# Tuning a minibinder against a nuclear transport factor 2 family protein

The target is a nuclear transport factor 2 family protein from a Chloroflexota bacterium, and the sequence used may be a single domain of it. Its site spans strands, helices and loops, mixing aromatic and aliphatic side chains with several arginines.

Target sequence: MLPPTSEPMRSPPPVSIAPATFEMRFMKLQAQGRFDEMWEMLAEDAQRAWGGRDAFIKGMPRLNDDMELLDMQVVSVNVLEGWTDRVHQRTYRNVAQMVMRYRVRQQWREWTFDREVHLIPAAGGWRTLCYPAATKAVSSAGSR

The binder has 63 residues, with two strands, a helix and loops near the target.

Starting binder: QEEEEEVTVRLRLRRRRDDGDDDDVTYTFRVSVTTPHGVLPTDDIFFLILGILAIIFFFFHFL

Modelled complex:
């Protein structure tokens, strides 16, 4: 059945895509290396931080040969009236704050972990605040 | 047979404030890892660290 072409349907305007569906698509695209499509999903603040589409495509991390994304689950979704990104010192309204649970195979092990994600409203739905790697971050297993 | 363990990862990010002060923002996450039976004990820590680094680079490069 073809969809009705001229019938007005009362659906949510530009944010009709659930935030979880948006984020799962973003991560699936990253796992597939489809970085051009990911670029279109970035908030403008994040696009500027990357310095352009070519820098994003070159710099966005790829799955290595030893890692496979096995599963993604939504743990929680909360829409916040206001949220301040403390790392980048920007405040946004109507932010979807999500906790996503990922399961990956890396080598012969399975790894499960949660990640907090923030999406901001924009024309046409959501945009993600996916920034380039922090230049001063210290990363290590265990405690510092 | 499988073993499960939990690893806590802390990432420290230096943020420069507009008033000239720096402060640290710490992001902490926990990872559950399941290891199949028969994994060699002496190499286990090396591959645990590699797994954590791979996860950080692919998922958490934005902290």
């Amino acid at each position: 059945m073809l969809p009705p072409t001229s019938e007005p349907m009362r659906s949510p305007p530009p944010v009709s895509i659930a935030p979880a569906t948006f984020e799962m698509r973003f991560m699936k695209l990253q796992a597939q290396g489809r970085f051009d499509e990911m670029w279109e999903m970035l908030a403008e603040d994040a696009q500027r931080a990357w310095g352009g589409r070519d820098a994003f495509i070159k710099g966005m991390p790829r799955l290595n040969d030893d890692m496979e994304l096995l599963d993604m689950q939504v743990v929680s979704v909360n829409v916040l009236e206001g949220w301040t990104d403390r790392v980048h010192q920007r405040t946004y309204r109507n932010v979807a704050q999500m906790v996503m649970r990922y399961r990956v195979r890396q080598q012969w092990r399975e790894w499960t972990f949660d990640r907090e994600v923030h999406l901001i409203p924009a024309a046409g739905g959501w945009r993600t605040l996916c920034y380039p790697a922090a230049t001063k971050a210290v990363s290590s297993a265990g405690s510092r | 047979q499988e073993e499960e363990e939990e690893v806590t990862v802390r990432l420290r990010l230096r943020r420069r404030r507009d008033d000239g002060d720096d402060d640290d923002v710490t992001y902490t996450f926990r990872v559950s890892v399941t290891t199949p039976h028969g994994v060699l004990p002496t190499d286990d820590i090396f591959f645990l660290i590699l797994g954590i680094l791979a996860i950080i680079f692919f998922f958490f490069h934005f902290l």

No experiments are involved, so every structure and every effect on binding here is a computational prediction. Each trial changes the binder and is compared with the running best, initially the starting design.

## Trial 1: R14L

Binder Arg14, on the first strand, sits near the target's similarly charged Lys136. When you put R14L into the binder, predicted affinity falls sharply. No reliable binding pose emerges. Removing a repulsion would normally help, so the contacts do not explain this.

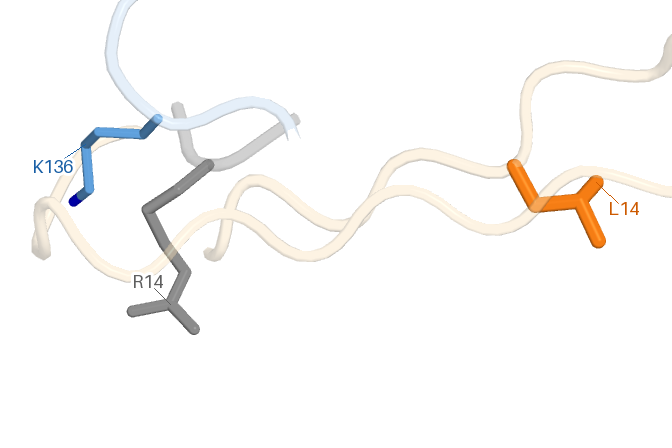
R14L overlaid on the earlier pose near Lys136, with the old side chain gray, the new one orange and target residues blue. Throughout, dashed lines are the polar contacts of just the one model drawn; only those that persist from model to model count as bonds in the text.

## Trial 2: G51A, F57W and F58L

In the binder's helix, Gly51 grazes target Gln106 and Trp111, and Phe57 grazes Pro61. Phe58 rests against target Gln30, Pro61, Arg62 and Leu63. With G51A, F57W and F58L, predicted binding comes out much weaker than for the running best. The model cannot place the binder convincingly. Losing the well-packed Phe58 ring is a plausible cause, though any of the three could contribute.

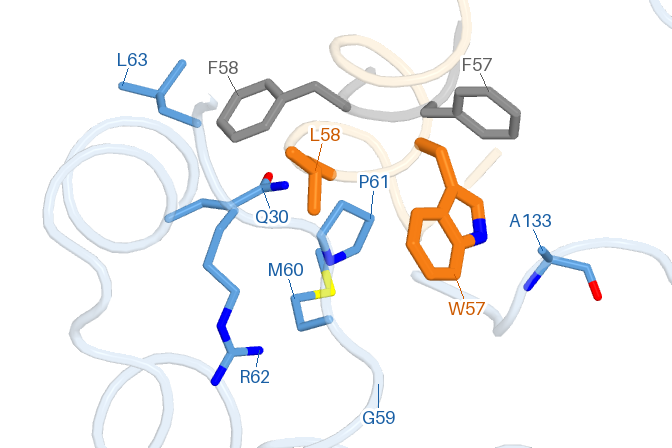
F58L and F57W overlaid on the earlier pose, near target Gln30, Pro61, Arg62 and Leu63.

## Trial 3: R10N, R14Q and R15M

Binder Arg10 has no lasting partner, Arg14 lies near target Lys136, and Arg15 leans on target Arg86 and Val87, hydrogen bonding to the Arg86 backbone. As for R10N, R14Q and R15M, the binder is predicted to end up binding far worse. Its position becomes uncertain. Methionine cannot supply arginine's side-chain hydrogen bond, which may be part of the reason.

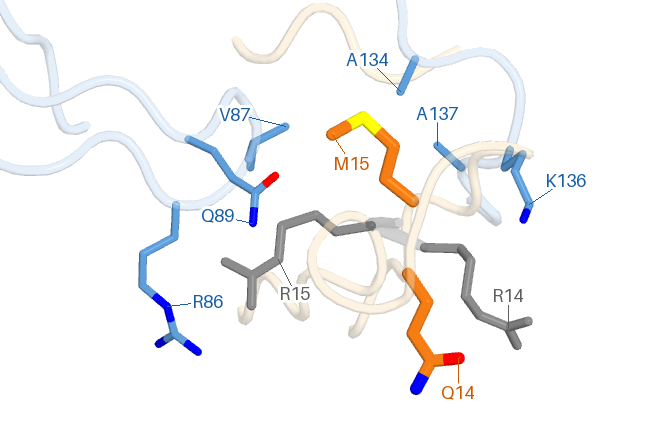
R15M and R14Q overlaid on the earlier pose, near target Arg86, Val87 and Lys136.

## Trial 4: R10A, I56W and F59Y

Binder Arg10 and Ile56 make no persistent contacts, while Phe59 nestles among target Met27, Tyr102, Val104 and Phe113. What R10A, I56W and F59Y do to predicted binding is weaken it greatly. No dependable complex results. Tyrosine's hydroxyl may suit this greasy pocket poorly, but its effect is not isolated.

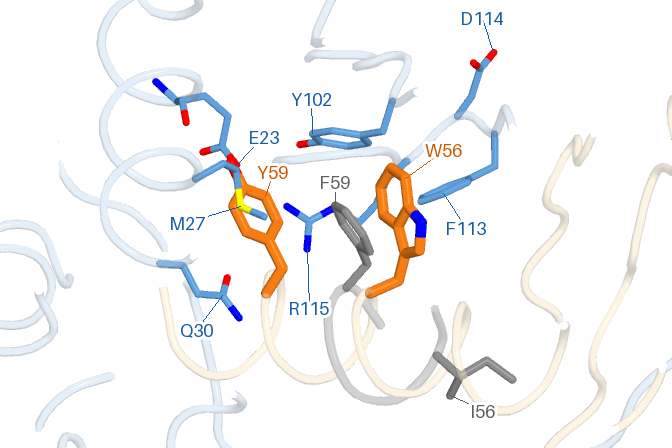
F59Y and I56W overlaid on the earlier pose, near target Met27, Tyr102 and Phe113.

## Trial 5: V9H

Binder Val9, on the first strand, has no regular contact with the target. Summary for V9H: a large predicted setback. The pose is unresolved, and no lost contact accounts for it. Valine favors strands, so the binder's own fold may be what suffers.

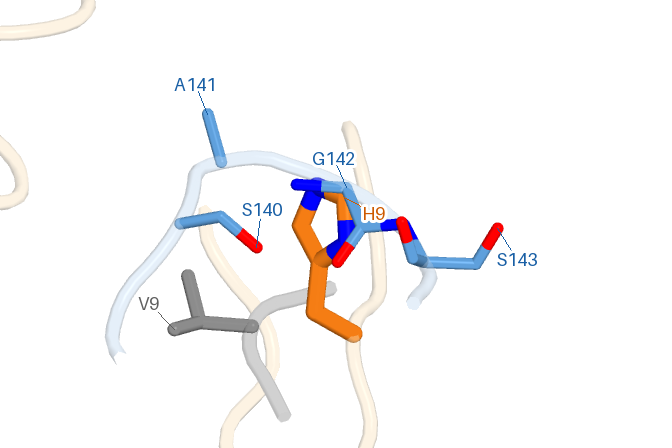
V9H overlaid on the earlier pose, near target Ser140 through Ser143.

## Trial 6: L13V, V31E and F58L

Binder Leu13 brushes target Ala134, Val31 on the second strand lies against Trp111, and Phe58 contacts Gln30 and Pro61 through Leu63. Our model suggests that L13V, V31E and F58L severely hinder recognition of the target. It finds no trustworthy pose. Placing a charge on a hydrophobic contact and shrinking Phe58 could both be costly.

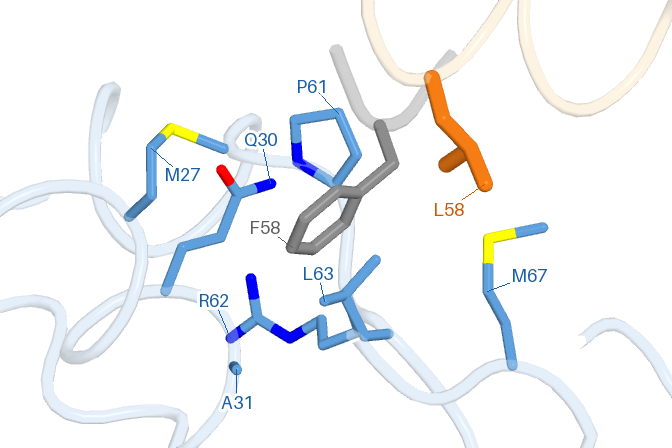
F58L among target Gln30, Pro61, Arg62 and Leu63.

## Trial 7: R12A, L13D and F59L

Binder Arg12 has no steady partner, Leu13 skims target Ala134, and Phe59 occupies the pocket beside Tyr102 and Phe113. When you put R12A, L13D and F59L into the binder, expected affinity drops steeply. The binder has no clear placement. Leucine may underfill the pocket, or aspartate may unsettle the first strand.

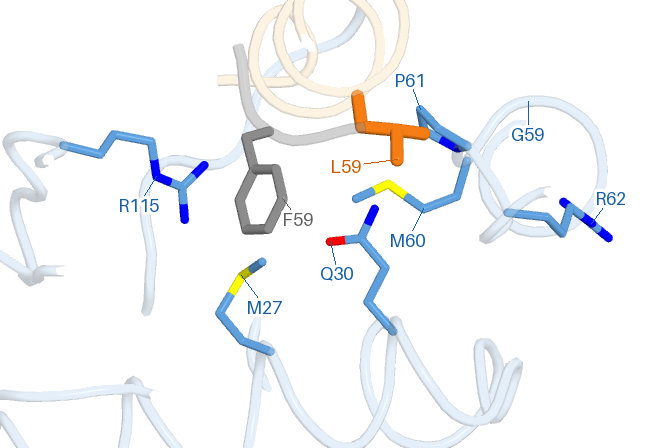
F59L overlaid on the earlier pose, near target Met27, Gln30 and Arg115.

## Trial 8: V31I

Binder Val31 touches target Trp111. With V31I, computed binding comes out about equal to the running best. Isoleucine keeps that contact and also reaches target Phe113. It probably fits because it is another branched hydrophobic residue, but the extra reach brings no clear gain, and Val31 stays.

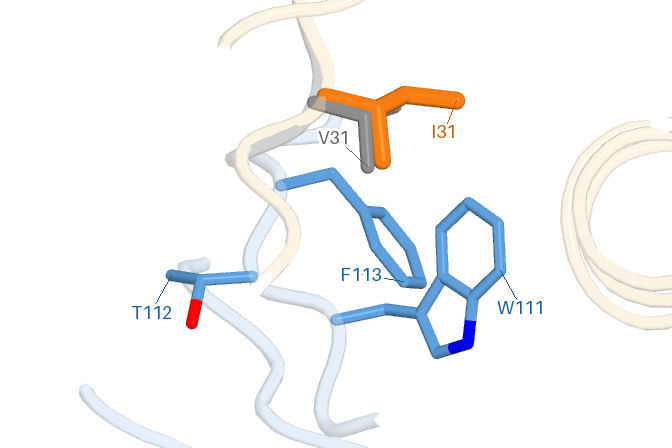
V31I beside target Trp111, Thr112 and Phe113.

## Trial 9: G51F

Binder Gly51 sits on the helix, just within reach of target Gln106 and Trp111. As for G51F, the binder ends up binding far worse in the model. No credible pose remains. There is probably little room for a side chain here, which would also fit the result of the combination containing G51A.

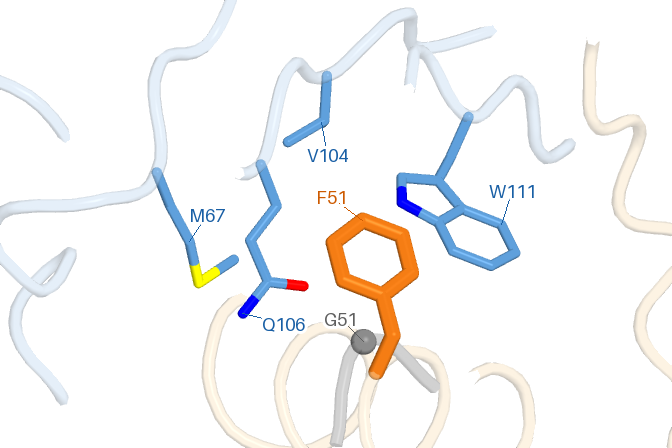
G51F near target Met67, Val104, Gln106 and Trp111.

## Trial 10: S32K

Binder Ser32 pairs with target Thr112 through a backbone hydrogen bond. What S32K does to predicted binding is strengthen it. Lysine keeps the same bond and adds no new partner, so the contacts leave the gain unexplained. This variant becomes the running best.

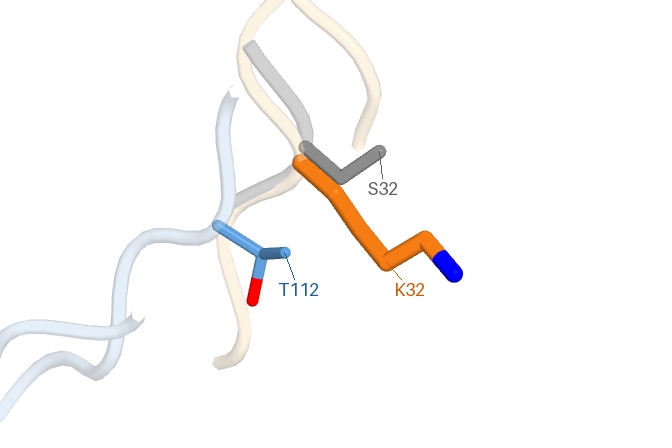
S32K beside target Thr112.

## Trial 11: R14P, T35D and I55L

Binder Arg14 now only grazes target Lys136, Thr35 hydrogen bonds to Arg109, and Ile55 meets Val104, Trp111 and Phe113. Summary for R14P, T35D and I55L: a major predicted setback.

The pose shifts. Leu55 adds target Met67, but Pro14 has no stable contact and Asp35 merely brushes Trp108. Binder Val33 also loses target Arg109, and Pro36 loses Trp108. A looser hold on this part of the target may be responsible, as may proline disturbing the first strand.

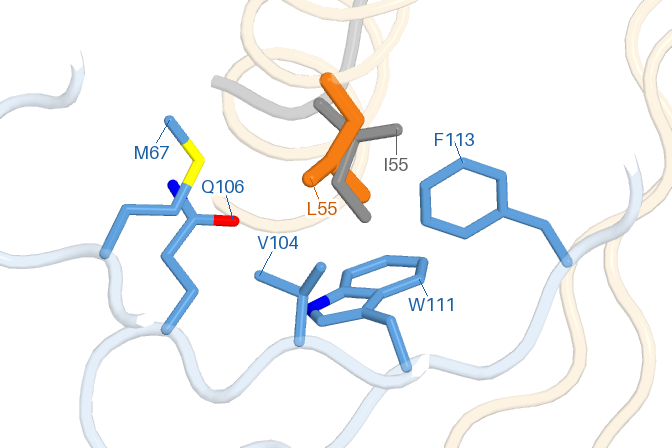
I55L among target Met67, Val104, Trp111 and Phe113.

## Trial 12: G38P

Binder Gly38 lies in the loop before the helix, without a consistent target contact. Our model suggests that G38P strongly hinders recognition of the target. Proline finds no partner either, yet the pose moves and binder Ile55 loses target Val104. The loop may need a backbone shape that glycine allows and proline forbids.

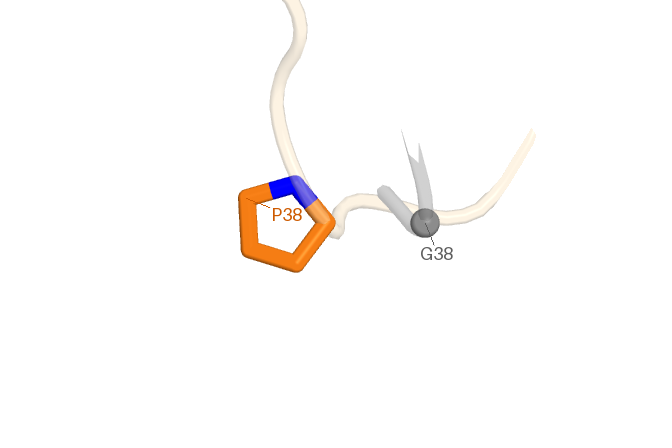
G38P, with the old binder overlaid on the new pose and no target residue near enough to draw.

## Trial 13: V33A, F47S and F62A

Binder Val33 contacts target Arg109 and Trp111, Phe47 covers Gln107 and Trp108, and Phe62 lightly touches Arg115 and Tyr131 through Ala134. When you put V33A, F47S and F62A into the binder, predicted affinity rises.

The binder settles into a different pose. Ala33 meets target Trp108, Ser47 hydrogen bonds to Arg109, and Ala62 makes no lasting contact. The second strand slides by two residues, so that binder Arg30, Lys32 and Thr34 pair with target Thr112, Glu110 and Trp108. Lys32 forms a salt bridge with Glu110, while binder Arg17 and Asp18 engage target Val87.

Smaller side chains may permit this arrangement, though no single change can be credited. All three join S32K in the running best.

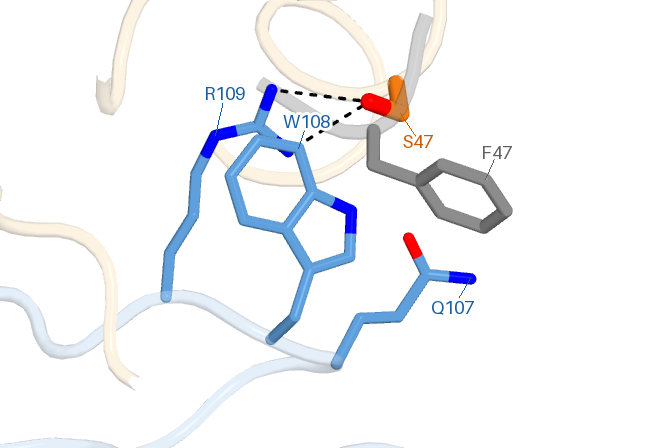
F47S beside target Gln107, Trp108 and Arg109.

## Trial 14: R30K, T35D and I55L

Binder Arg30 pairs with target Thr112 near the similarly charged Arg101. Thr35 now skims target Trp108, and Ile55 rests on Trp111 and Phe113. With R30K, T35D and I55L, modelled binding comes out far weaker than for the running best. No pose can be assigned reliably. T35D and I55L also appeared in trial 11, which casts suspicion on them without separating their effects.

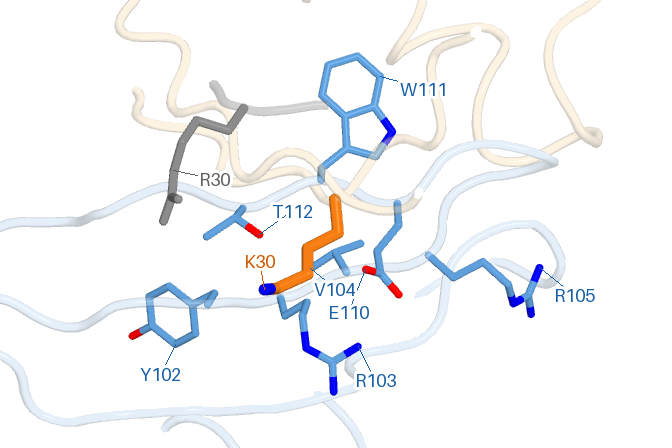
R30K overlaid on the earlier pose, near target Glu110, Trp111 and Thr112.

## Trial 15: R30I, D44A and I52L

Binder Arg30 pairs with target Thr112, the Asp44 backbone hydrogen bonds to Arg109, and Ile52 touches Trp111. As for R30I, D44A and I52L, the binder is expected to bind about as well as before.

All three contacts survive, probably because two use the binder's backbone and leucine matches isoleucine in size. The repulsion from target Arg101 disappears, but so does the salt bridge from binder Lys32 to Glu110. The changes are not kept.

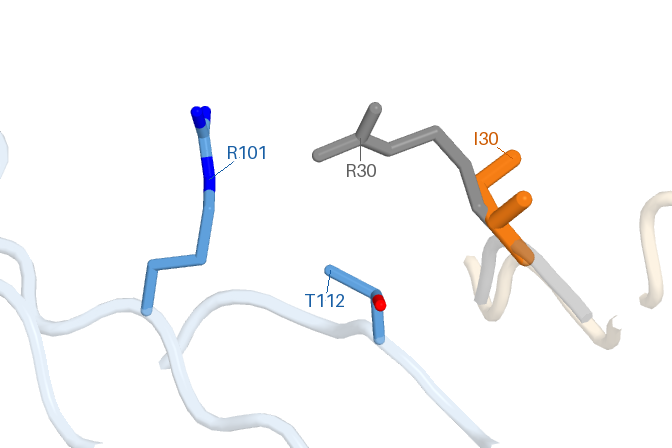
R30I beside target Arg101 and Thr112.

## Trial 16: R30F, L48G and A54V

Binder Arg30 lies along target Thr112, Leu48 presses on Arg109 and Trp111, and Ala54 grazes Met67. What R30F, L48G and A54V do to computed binding is weaken it substantially.

Phe30 keeps the backbone pairing and Val54 sits more firmly on Met67, but Gly48 scarcely reaches its partners. Glycine removes hydrophobic packing and tends to destabilize helices, making L48G a likely but unproven cause.

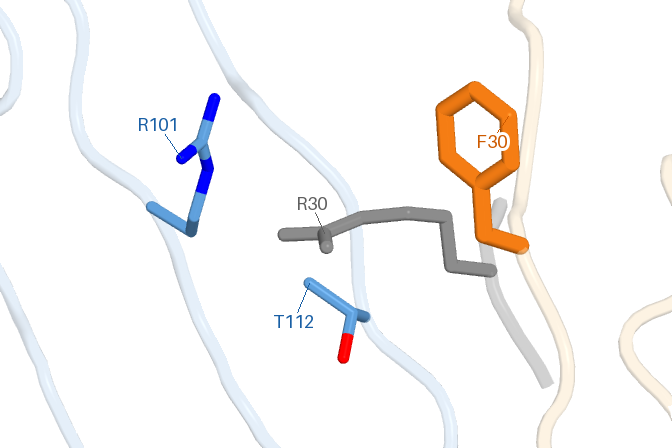
R30F beside target Arg101 and Thr112.

## Trial 17: F58L

In the current pose, binder Phe58 contacts target Gln30, Pro61, Arg62, Leu63 and Met67. Summary for F58L: a large setback in predicted binding.

Leucine retains the backbone hydrogen bond to Gln30 but no longer packs against Gln30 or Arg62, and binder Asp18 loses its pairing with target Val87. This broad patch seems to need the wider ring, consistent with both earlier combinations containing F58L.

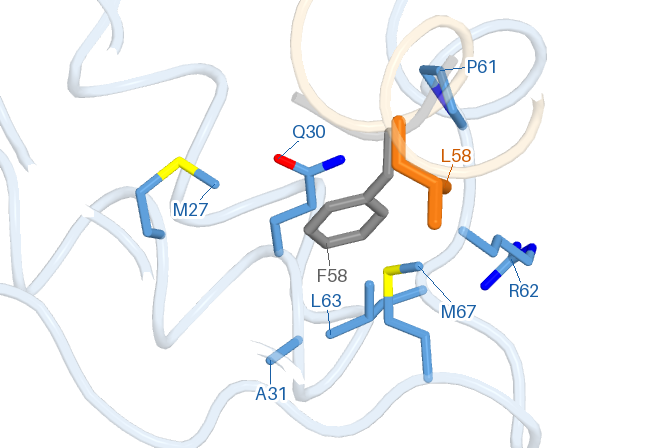
F58L among target Gln30, Pro61, Arg62, Leu63 and Met67.

## Trial 18: I52V

Binder Ile52 rests against target Trp111. Our model suggests that I52V greatly hinders recognition of the target. Valine still touches Trp111, but binder Arg17 and Asp18 lose their contacts with target Val87 and His88. The local contact does not explain so large an effect. Since leucine was tolerated in trial 15, side-chain volume may help position the helix.

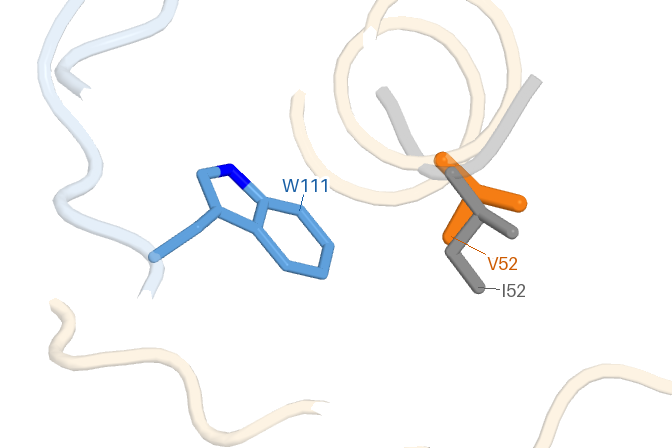
I52V beside target Trp111.

## Trial 19: T28K, T34F and H61V

Binder Thr28 brushes target Thr112 and Phe113, while Thr34 hydrogen bonds to the Trp108 backbone and touches Arg109 and Glu110. His61 contacts target Met60, Pro61 and Ala133 and hydrogen bonds to the Tyr131 backbone. When you put T28K, T34F and H61V into the binder, predicted affinity falls a long way.

Lys28 remains peripheral, Phe34 keeps its backbone pairing but loses the side-chain hydrogen bond, and Val61 retains only Ala133. Binder Ala62 picks up target Trp50, Met60 and Pro61, evidently without compensating. The two lost polar side chains may explain the decline.

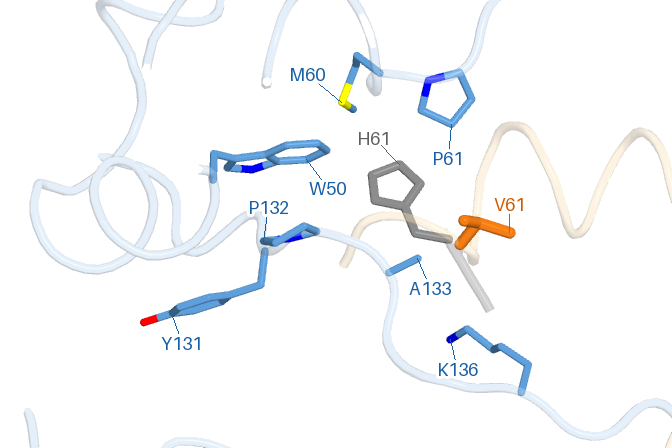
H61V near target Met60, Pro61, Tyr131 and Ala133.

## The best design

The overall best comes from trial 13 and carries S32K, V33A, F47S and F62A. It is predicted to bind far better than the starting design, and its interface is modelled with confidence.

Final binder: QEEEEEVTVRLRLRRRRDDGDDDDVTYTFRVKATTPHGVLPTDDIFSLILGILAIIFFFFHAL

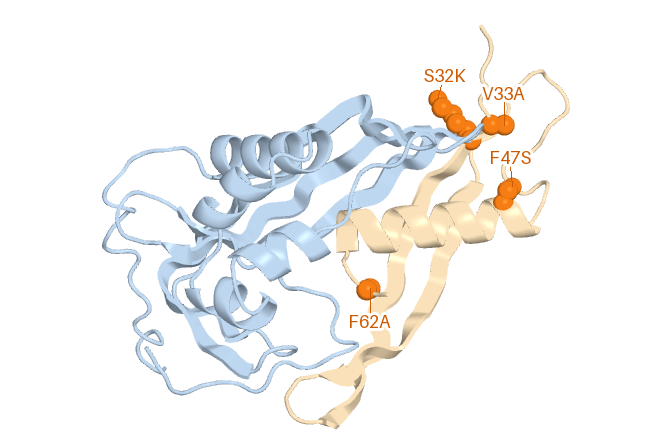
The whole final complex, with the target pale blue, the binder pale orange and side chains that differ from the start as orange spheres.

## What this target wants from a binder

The predictions favor a strand that pairs with target Trp108, Glu110 and Thr112 through binder positions 34, 32 and 30. Lysine suits position 32, and threonine at 34 supplies an extra hydrogen bond. Binder Arg15 and Arg17 through Asp19 add a hold around target Val87 to Gln89.

They also favor hydrophobic cover for target Trp111 and Phe113, supplied by binder Phe29, Val31, Leu48, Ile52 and Ile55. Phenylalanine at 58 has direct support, while the case for Phe59 in its pocket and His61 beside target Tyr131 rests on combined changes. Small residues at 33, 47 and 62 are favored as a set, with Ser47 and the preceding loop's backbone accepting hydrogen bonds from target Arg109.

The predictions argue against shrinking binder Ile52 or Phe58, adding bulk at Gly51, or putting proline at Gly38. They also disfavor V9H and R14L, so even a position with little target contact may not be free to change.